# Side-chain swaps in a minibinder against ribosomal protein eL8

The target was eL8, an RNA-binding protein of the large ribosomal subunit of *Archaeoglobus fulgidus*. The site comprised several helical segments, a strand residue and the adjoining loops, with both charged and nonpolar side chains.

Target sequence: MYVRFEVPEDMQNEALSLLEKVRESGKVKKGTNETTKAVERGLAKLVYIAEDVDPPEIVAHLPLLCEEKNVPYIYVKSKNDLGRAVGIEVPCASAAIINEGELRKELGSLVEKIKGLQK

Starting sequence of the 75-residue helical minibinder: GRYSRSLEDMRKIYRLLKREYGFYVDIYEKQTSEERKRNVAGILAEMLILDKGYDKLSYSELIEFLIEVFKEYAQ

Structure prediction before any mutation:
């Protein structure tokens, strides 16, 4: 099971809203291949992982890689919701914020909340 | 109507998938469930659309095409 902690629904919605806004003024990587590369390269500031990915092997490496690279990550219930948030017409199993643009304060606040979930 | 998919097109896509997405191709080839194979094909289709700008087929058409590619080359 690649879901390592629970995320309250309101926090998931906050995170998805942030991702939509960052798309406008910042930079986002979409899809698991580009997300993985961004984490490996030290470019990812927050990683989103859908909870409904089957087979789980598609995304199972991401929590461990993010922890190794000290990259915060959050779960969202649905790859369909994540796809909509990043502005694509297909499901999206994972995504990453690379540059928060004008949303630095909002990203920082969310990352602190996420850290609280793992304590 | 669509004209037939050439074996050259299928070979090109399979080579691309192996080169760029070998990890996910390996996941596909390990599945015994047709449902899970289709799910992995969906992830590969997503990657082709997002990463490579693939626009010759819709998402659902691309999934079916990839399943046929794997039947040709992964068996």
């Amino acid at each position: 099971m690649y879901v390592r902690f629970e995320v309250p629904e309101d926090m998931q919605n906050e995170a998805l809203s942030l991702l939509e806004k960052v798309r406008e003024s910042g930079k986002v990587k979409k899809g698991t291949n580009e997300t993985t590369k961004a984490v490996e390269r030290g470019l990812a500031k927050l990683v989103y992982i859908a909870e409904d990915v089957d087979p789980p092997e598609i995304v199972a490496h991401l929590p461990l890689l993010c922890e190794e690279k000290n990259v915060p990550y959050i779960y969202v219930k649905s790859k369909n919701d994540l796809g909509r948030a990043v502005g694509i017409e297909v499901p999206c199993a994972s995504a990453a914020i690379i540059n928060e643009g004008e949303l630095r304060k909002e990203l920082g606040s969310l990352v602190e909340k996420i850290k609280g979930l793992q304590k | 109507g669509r004209y037939s998919r050439s074996l050259e097109d299928m070979r090109k896509i399979y080579r691309l998938l192996k080169r760029e997405y070998g990890f996910y191709v390996d996941i596909y080839e390990k599945q015994t469930s047709e449902e899970r194979k289709r799910n992995v094909a969906g992830i590969l289709a997503e990657m082709l659309i997002l990463d490579k700008g693939y626009d010759k087929l819709s998402y659902s058409e691309l999934i079916e095409f990839l399943i046929e590619v794997f039947k040709e080359y992964a068996q």

Target and binder were modeled together, so all structures and binding outcomes are predictions, not measurements. Each variant was built from, and compared with, the best design up to that point, called the reference.

## Isoleucine 43 to phenylalanine

Swapping isoleucine 43 to phenylalanine, in the binder's second helix, gave a better predicted binder. Ile43 had rested against target Ile58, and Phe43 kept that contact while also reaching target Thr32, suggesting that the larger ring filled the space more fully. Binder Asn39 gained a hydrogen bond to target Asp54, and binder Glu46 met target Pro91. The variant became the reference.

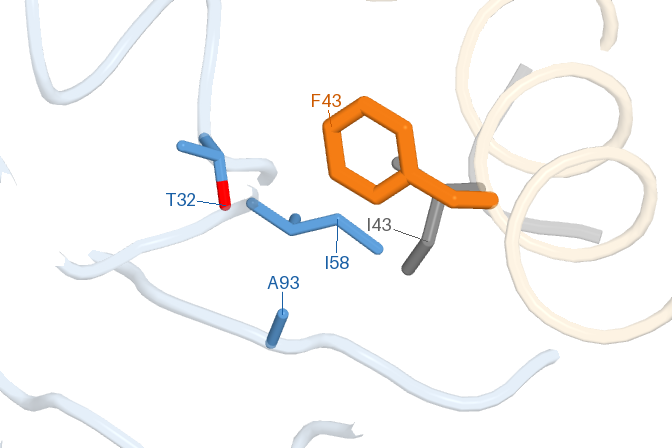
Isoleucine 43 to phenylalanine, with the old side chain in gray, the new one in orange, and target Thr32, Ile58 and Ala93 in blue. Here and below, any dashes link polar atoms that lie close in one sampled model; the description keeps to bonds found in a majority of the models.

## Tyrosine 59 to phenylalanine

Changing tyrosine 59 to phenylalanine, in the third helix, left the ranking about level, and the reference was retained. Both rings lay against target Val90 and Pro91, so this contact did not appear to need the hydroxyl group.

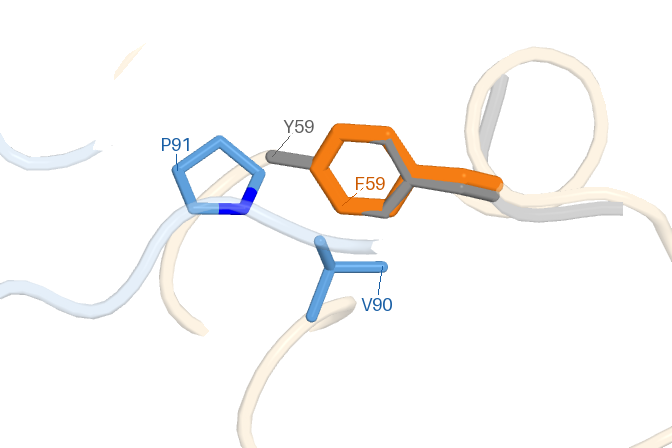
Tyrosine 59 to phenylalanine, beside target Val90 and Pro91.

## Phenylalanine 43 to lysine

The swap of phenylalanine 43 to lysine made the design far less likely to bind, by the model, and was dropped. The ring had touched target Thr32 and Ile58, whereas the lysine variant could not be placed reliably on the target. Repulsion from nearby target Lys79 is a plausible cause.

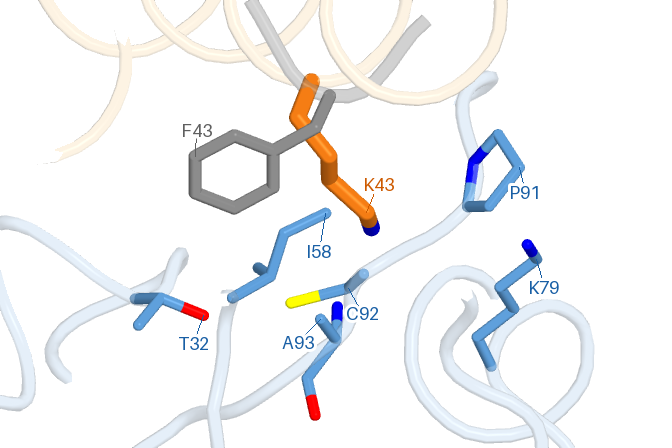
Phenylalanine 43 to lysine, with target residues including Thr32, Ile58 and Lys79.

## Tyrosine 28 to phenylalanine and phenylalanine 43 to leucine

A variant combining tyrosine 28 to phenylalanine with phenylalanine 43 to leucine ranked far lower and was discarded. No dependable binding arrangement emerged. Binder Tyr28, in the first helix, had made no consistent target contact, which casts suspicion on the loss of the ring against target Thr32 and Ile58. Neither swap was tested alone, however.

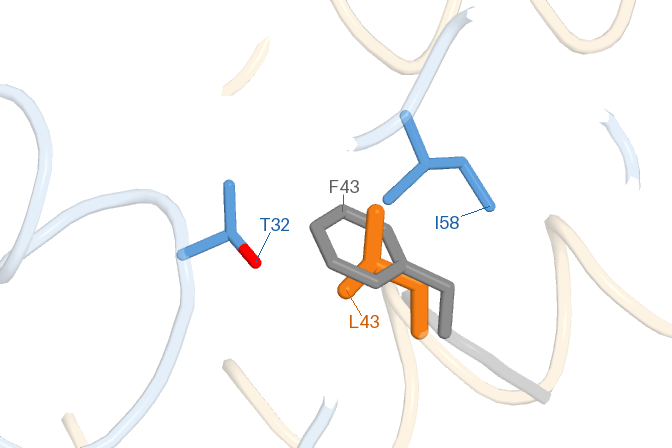
Phenylalanine 43 to leucine, near target Thr32 and Ile58.

## Asparagine 39 to histidine

With asparagine 39 changed to histidine in the second helix, the design came out behind in the prediction. Like asparagine, histidine formed hydrogen bonds to target Asp54, including its backbone, and it also pressed against that residue. These contacts did not explain the decline. The reference kept Asn39.

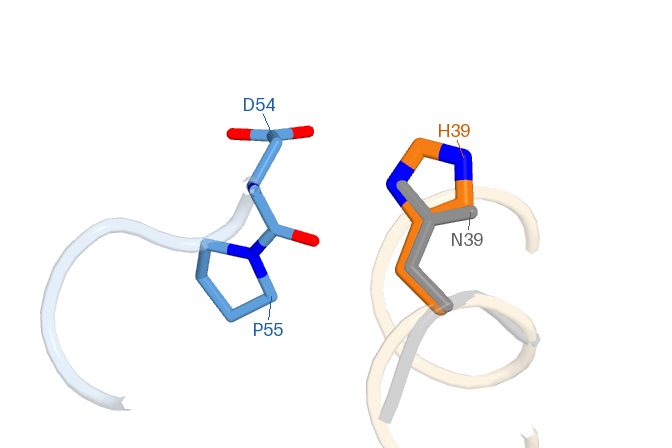
Asparagine 39 to histidine, with target Asp54 and Pro55.

## Phenylalanine 43 to aspartate

The variant carrying phenylalanine 43 to aspartate ranked higher and became the reference. Asp43 gave up the ring's contact with target Thr32, stayed against target Ile58 and formed a salt bridge with target Lys79. Binder Tyr24 gained contact with target Thr32 and Asn33, and binder Ile27 with target Ile58, while the contacts that binder Asn39 and Glu46 had acquired with Phe43 disappeared. Charge pairing probably outweighed the lost bulk, a reading consistent with the poor result for lysine here.

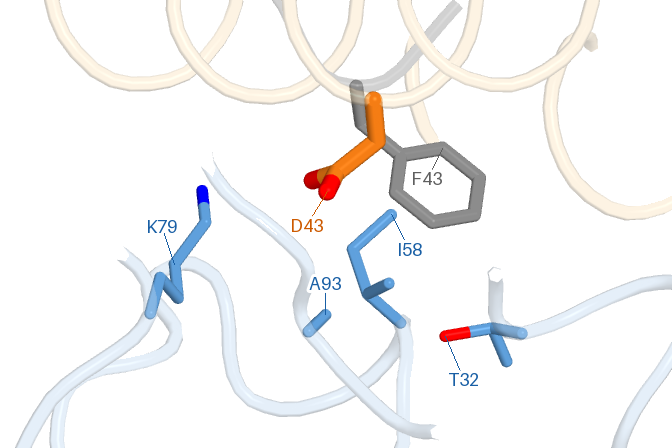
Phenylalanine 43 to aspartate, among target Thr32, Ile58, Lys79 and Ala93.

## Aspartate 51 to histidine

Changing aspartate 51 to histidine, in the second helix, produced a poorer predicted binder that was not kept. Asp51 had touched target Glu34, placing like charges close together. Histidine removed that pairing, preserved the contact and hydrogen-bonded to the backbone of target Lys30.

Elsewhere, binder Tyr24 and Val40 lost touch with target Ile58, as did binder Leu50 with target Lys30. These losses may have outweighed the gains, which also included new contacts with target His61 and Asn33.

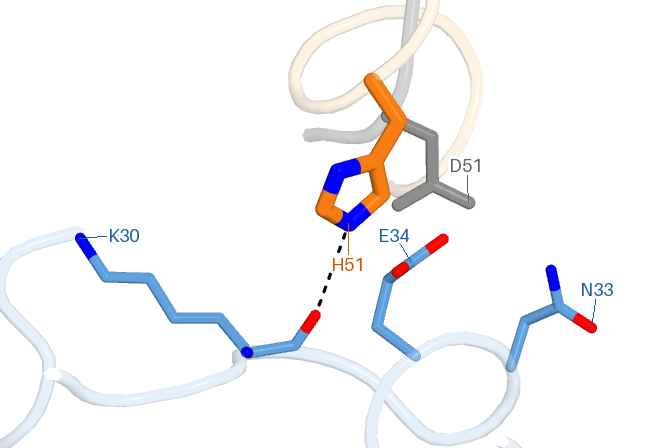
Aspartate 51 to histidine, with target Lys30, Asn33 and Glu34.

## Aspartate 51 to glutamate and tyrosine 59 to phenylalanine

Together, aspartate 51 to glutamate and tyrosine 59 to phenylalanine came out slightly ahead in the prediction, and both entered the reference. Glu51 remained near the like charge of target Glu34, but the longer side chain also touched and hydrogen-bonded to target Asn33. Binder Phe59 preserved the contacts with target Val90 and Pro91. Binder Phe23 met target His61, while binder Val40 parted from target Ile58. This comparison alone could not assign the gain to either swap.

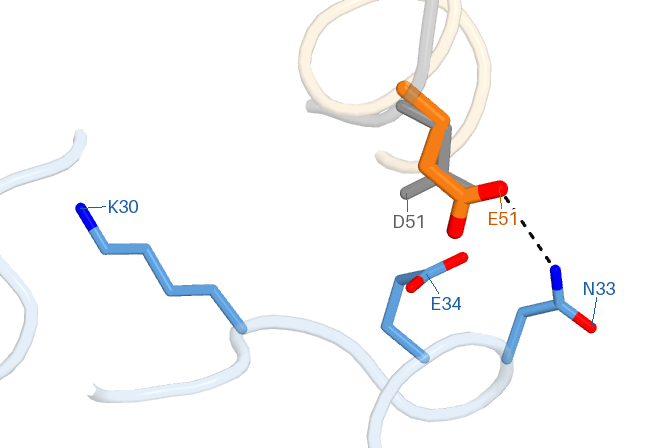
Aspartate 51 to glutamate, with target Lys30, Asn33 and Glu34.

## Isoleucine 27 to lysine

A far poorer predicted binder resulted from swapping isoleucine 27 to lysine in the first helix, so the reference stood. Ile27 had lain against target Glu57 and Ile58, and with lysine the model found no trustworthy placement. Although lysine could in principle pair with the glutamate, the position seemed to depend on nonpolar packing.

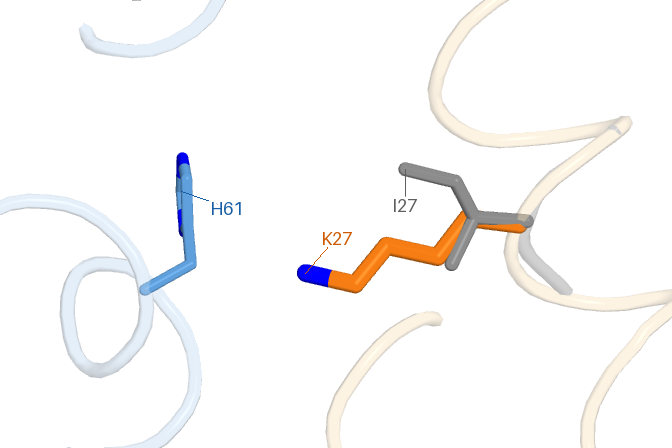
Isoleucine 27 to lysine, with target His61 drawn and the old binder laid onto the new pose.

## Phenylalanine 59 to tyrosine

Returning phenylalanine 59 to tyrosine ranked slightly higher, and the swap was carried forward. The ring still touched target Val90 and Pro91, so the contacts offered no reason for the small gain. The new reference differed from the earlier Asp43 reference only by binder Glu51, which identified that glutamate as helpful in itself.

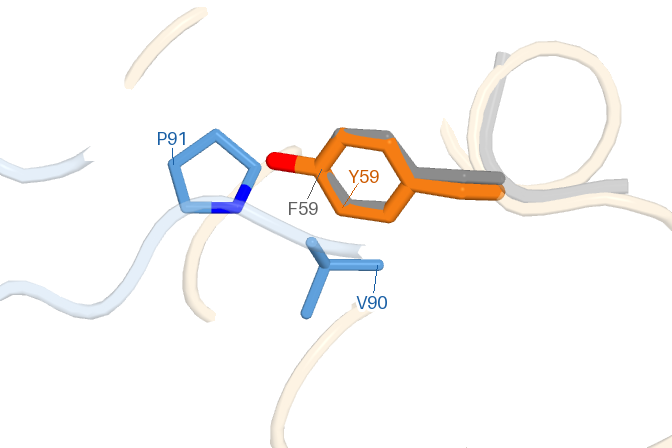
Phenylalanine 59 to tyrosine, beside target Val90 and Pro91.

## Phenylalanine 23 to threonine

By the model, phenylalanine 23 to threonine, in the first helix, made binding slightly less likely. Phe23 had touched target His61, whereas the smaller threonine made no lasting contact. Binder Met47 lost its contact with target Asn33, and binder Glu51 its hydrogen bond to the same residue. New packing against target Ile58 and Pro91 may have softened the effect. The swap was not adopted.

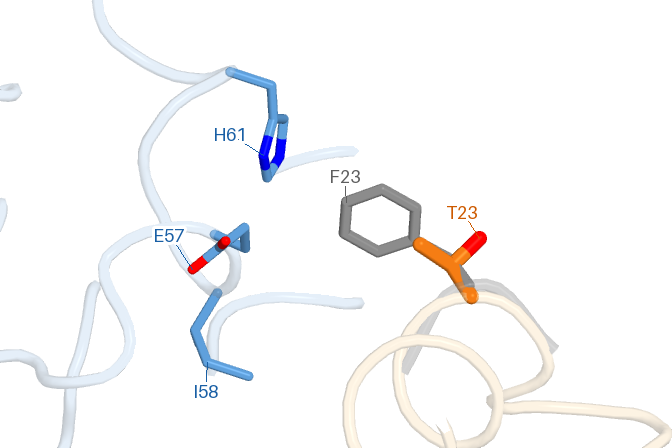
Phenylalanine 23 to threonine, with target Glu57, Ile58 and His61.

## Aspartate 26 to arginine

Swapping aspartate 26 to arginine, also in the first helix, put the design ahead in the prediction and made it the reference. Neither side chain consistently touched the target, so the effect was presumably indirect, perhaps through overall charge or arginine's greater preference for helices.

The backbone of binder Glu20 gained a hydrogen bond to target Asn33, binder Tyr24 reached target Ile58, and binder Asn39 recovered a hydrogen bond to target Asp54. In exchange, binder Glu46 left target Val90, and binder Glu51 lost a hydrogen bond to target Asn33.

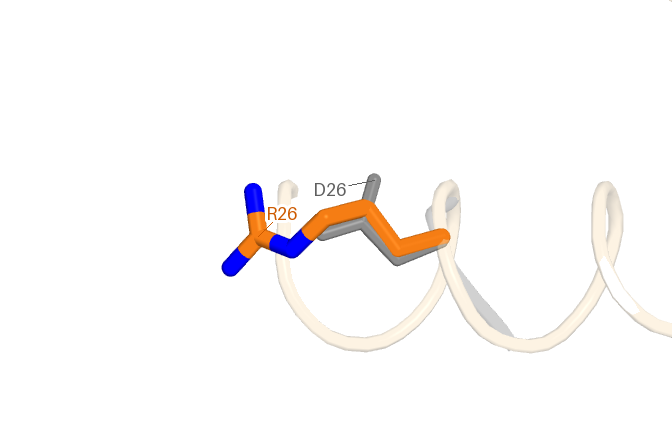
Aspartate 26 to arginine, with no target residue close enough to be drawn.

## Aspartate 43 to leucine and glutamate 51 to aspartate

Pairing aspartate 43 to leucine with glutamate 51 to aspartate left the design far behind in the prediction, and neither swap was kept. The complex could not be modeled with confidence. Leucine could not replace the salt bridge to target Lys79, and the shorter aspartate may have fallen short of the backbone of target Thr32, Asn33 and Glu34, where binder Glu51 had formed hydrogen bonds. The share of each swap remained unresolved.

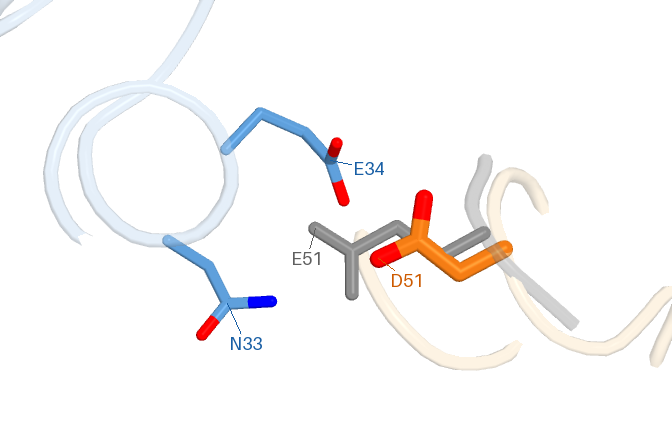
Glutamate 51 to aspartate, with target Asn33 and Glu34 drawn and the old binder laid onto the new pose.

## Tyrosine 24 to phenylalanine

The change of tyrosine 24 to phenylalanine, in the first helix, ranked lower and was set aside. The ring still met target Thr32 and Asn33 but no longer reached target Ile58. Binder Ile27 also lost that isoleucine, and the hydrogen bonds that binder Glu20 and Asn39 had gained with Arg26 disappeared. Although other contacts formed, the hydroxyl appeared to help seat this helix.

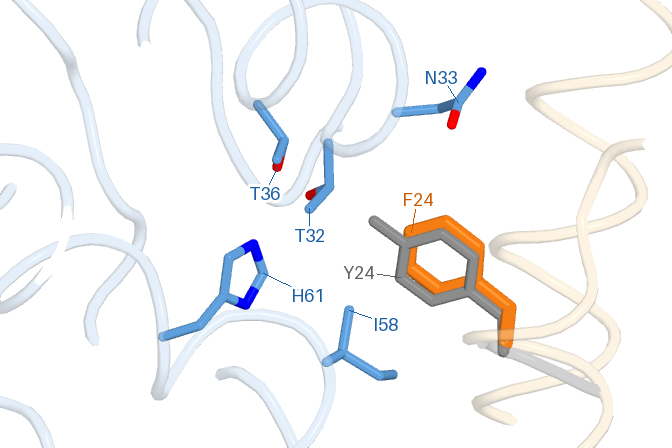
Tyrosine 24 to phenylalanine, with target residues including Thr32, Asn33 and Ile58.

## Glutamate 20 to glutamine and leucine 50 to phenylalanine

Combining glutamate 20 to glutamine with leucine 50 to phenylalanine gave a far poorer predicted binder, leaving the reference unchanged. In the binder's first helix, Gln20 lacked the backbone hydrogen bond to target Asn33. In the second, Leu50 had nestled among target Lys30, Ile88, Val90 and Cys92, of which the new ring touched only Ile88. Binder Glu46 also lost its salt bridge with target Lys79. Phenylalanine may have been too bulky for this spot, but the swaps were not separated.

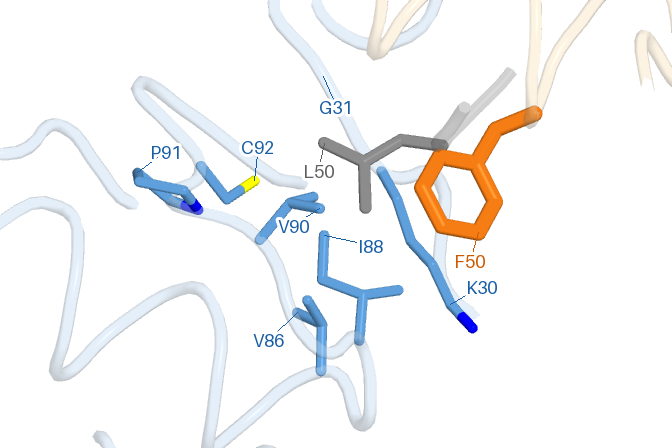
Leucine 50 to phenylalanine, with target residues including Lys30, Ile88, Val90 and Cys92.

## The resulting design: Arg26, Asp43 and Glu51

The best design overall carried aspartate 26 to arginine, isoleucine 43 to aspartate and aspartate 51 to glutamate. It ranked far higher than the start, and its interface was predicted with confidence.

Final sequence: GRYSRSLEDMRKIYRLLKREYGFYVRIYEKQTSEERKRNVAGDLAEMLILEKGYDKLSYSELIEFLIEVFKEYAQ

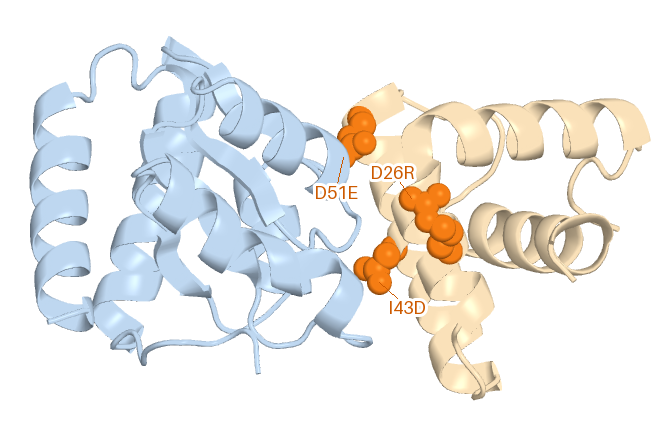
The whole final complex, with the target in pale blue, the binder in pale orange and side chains that differ from the start as orange spheres.

## What the predictions favored against eL8

The predictions favored acidic side chains at binder positions 43 and 46, both paired with target Lys79. At binder position 51, glutamate was preferred to aspartate or histidine, probably because it reached the backbone of target Thr32 to Glu34 despite the neighboring like charge. Binder Arg36 and Asn39 engaged target Asp54 through a salt bridge and hydrogen bonds, respectively.

Around these polar contacts, the favored design set binder Tyr24 and Ile27 against target Ile58, and binder Leu50 against the target loop spanning Ile88 to Cys92. Tyrosine or phenylalanine at binder position 59 covered target Val90 and Pro91, with at most a slight edge for tyrosine. Arginine was preferred to aspartate at binder position 26, off the contact surface.

In the binder, the predictions argued against lysine at 27 or 43, histidine at 39 or 51, removal of the Tyr24 hydroxyl and, mildly, threonine at 23. Leucine at 43 and phenylalanine at 50 also merit caution, although both were tested only alongside another swap.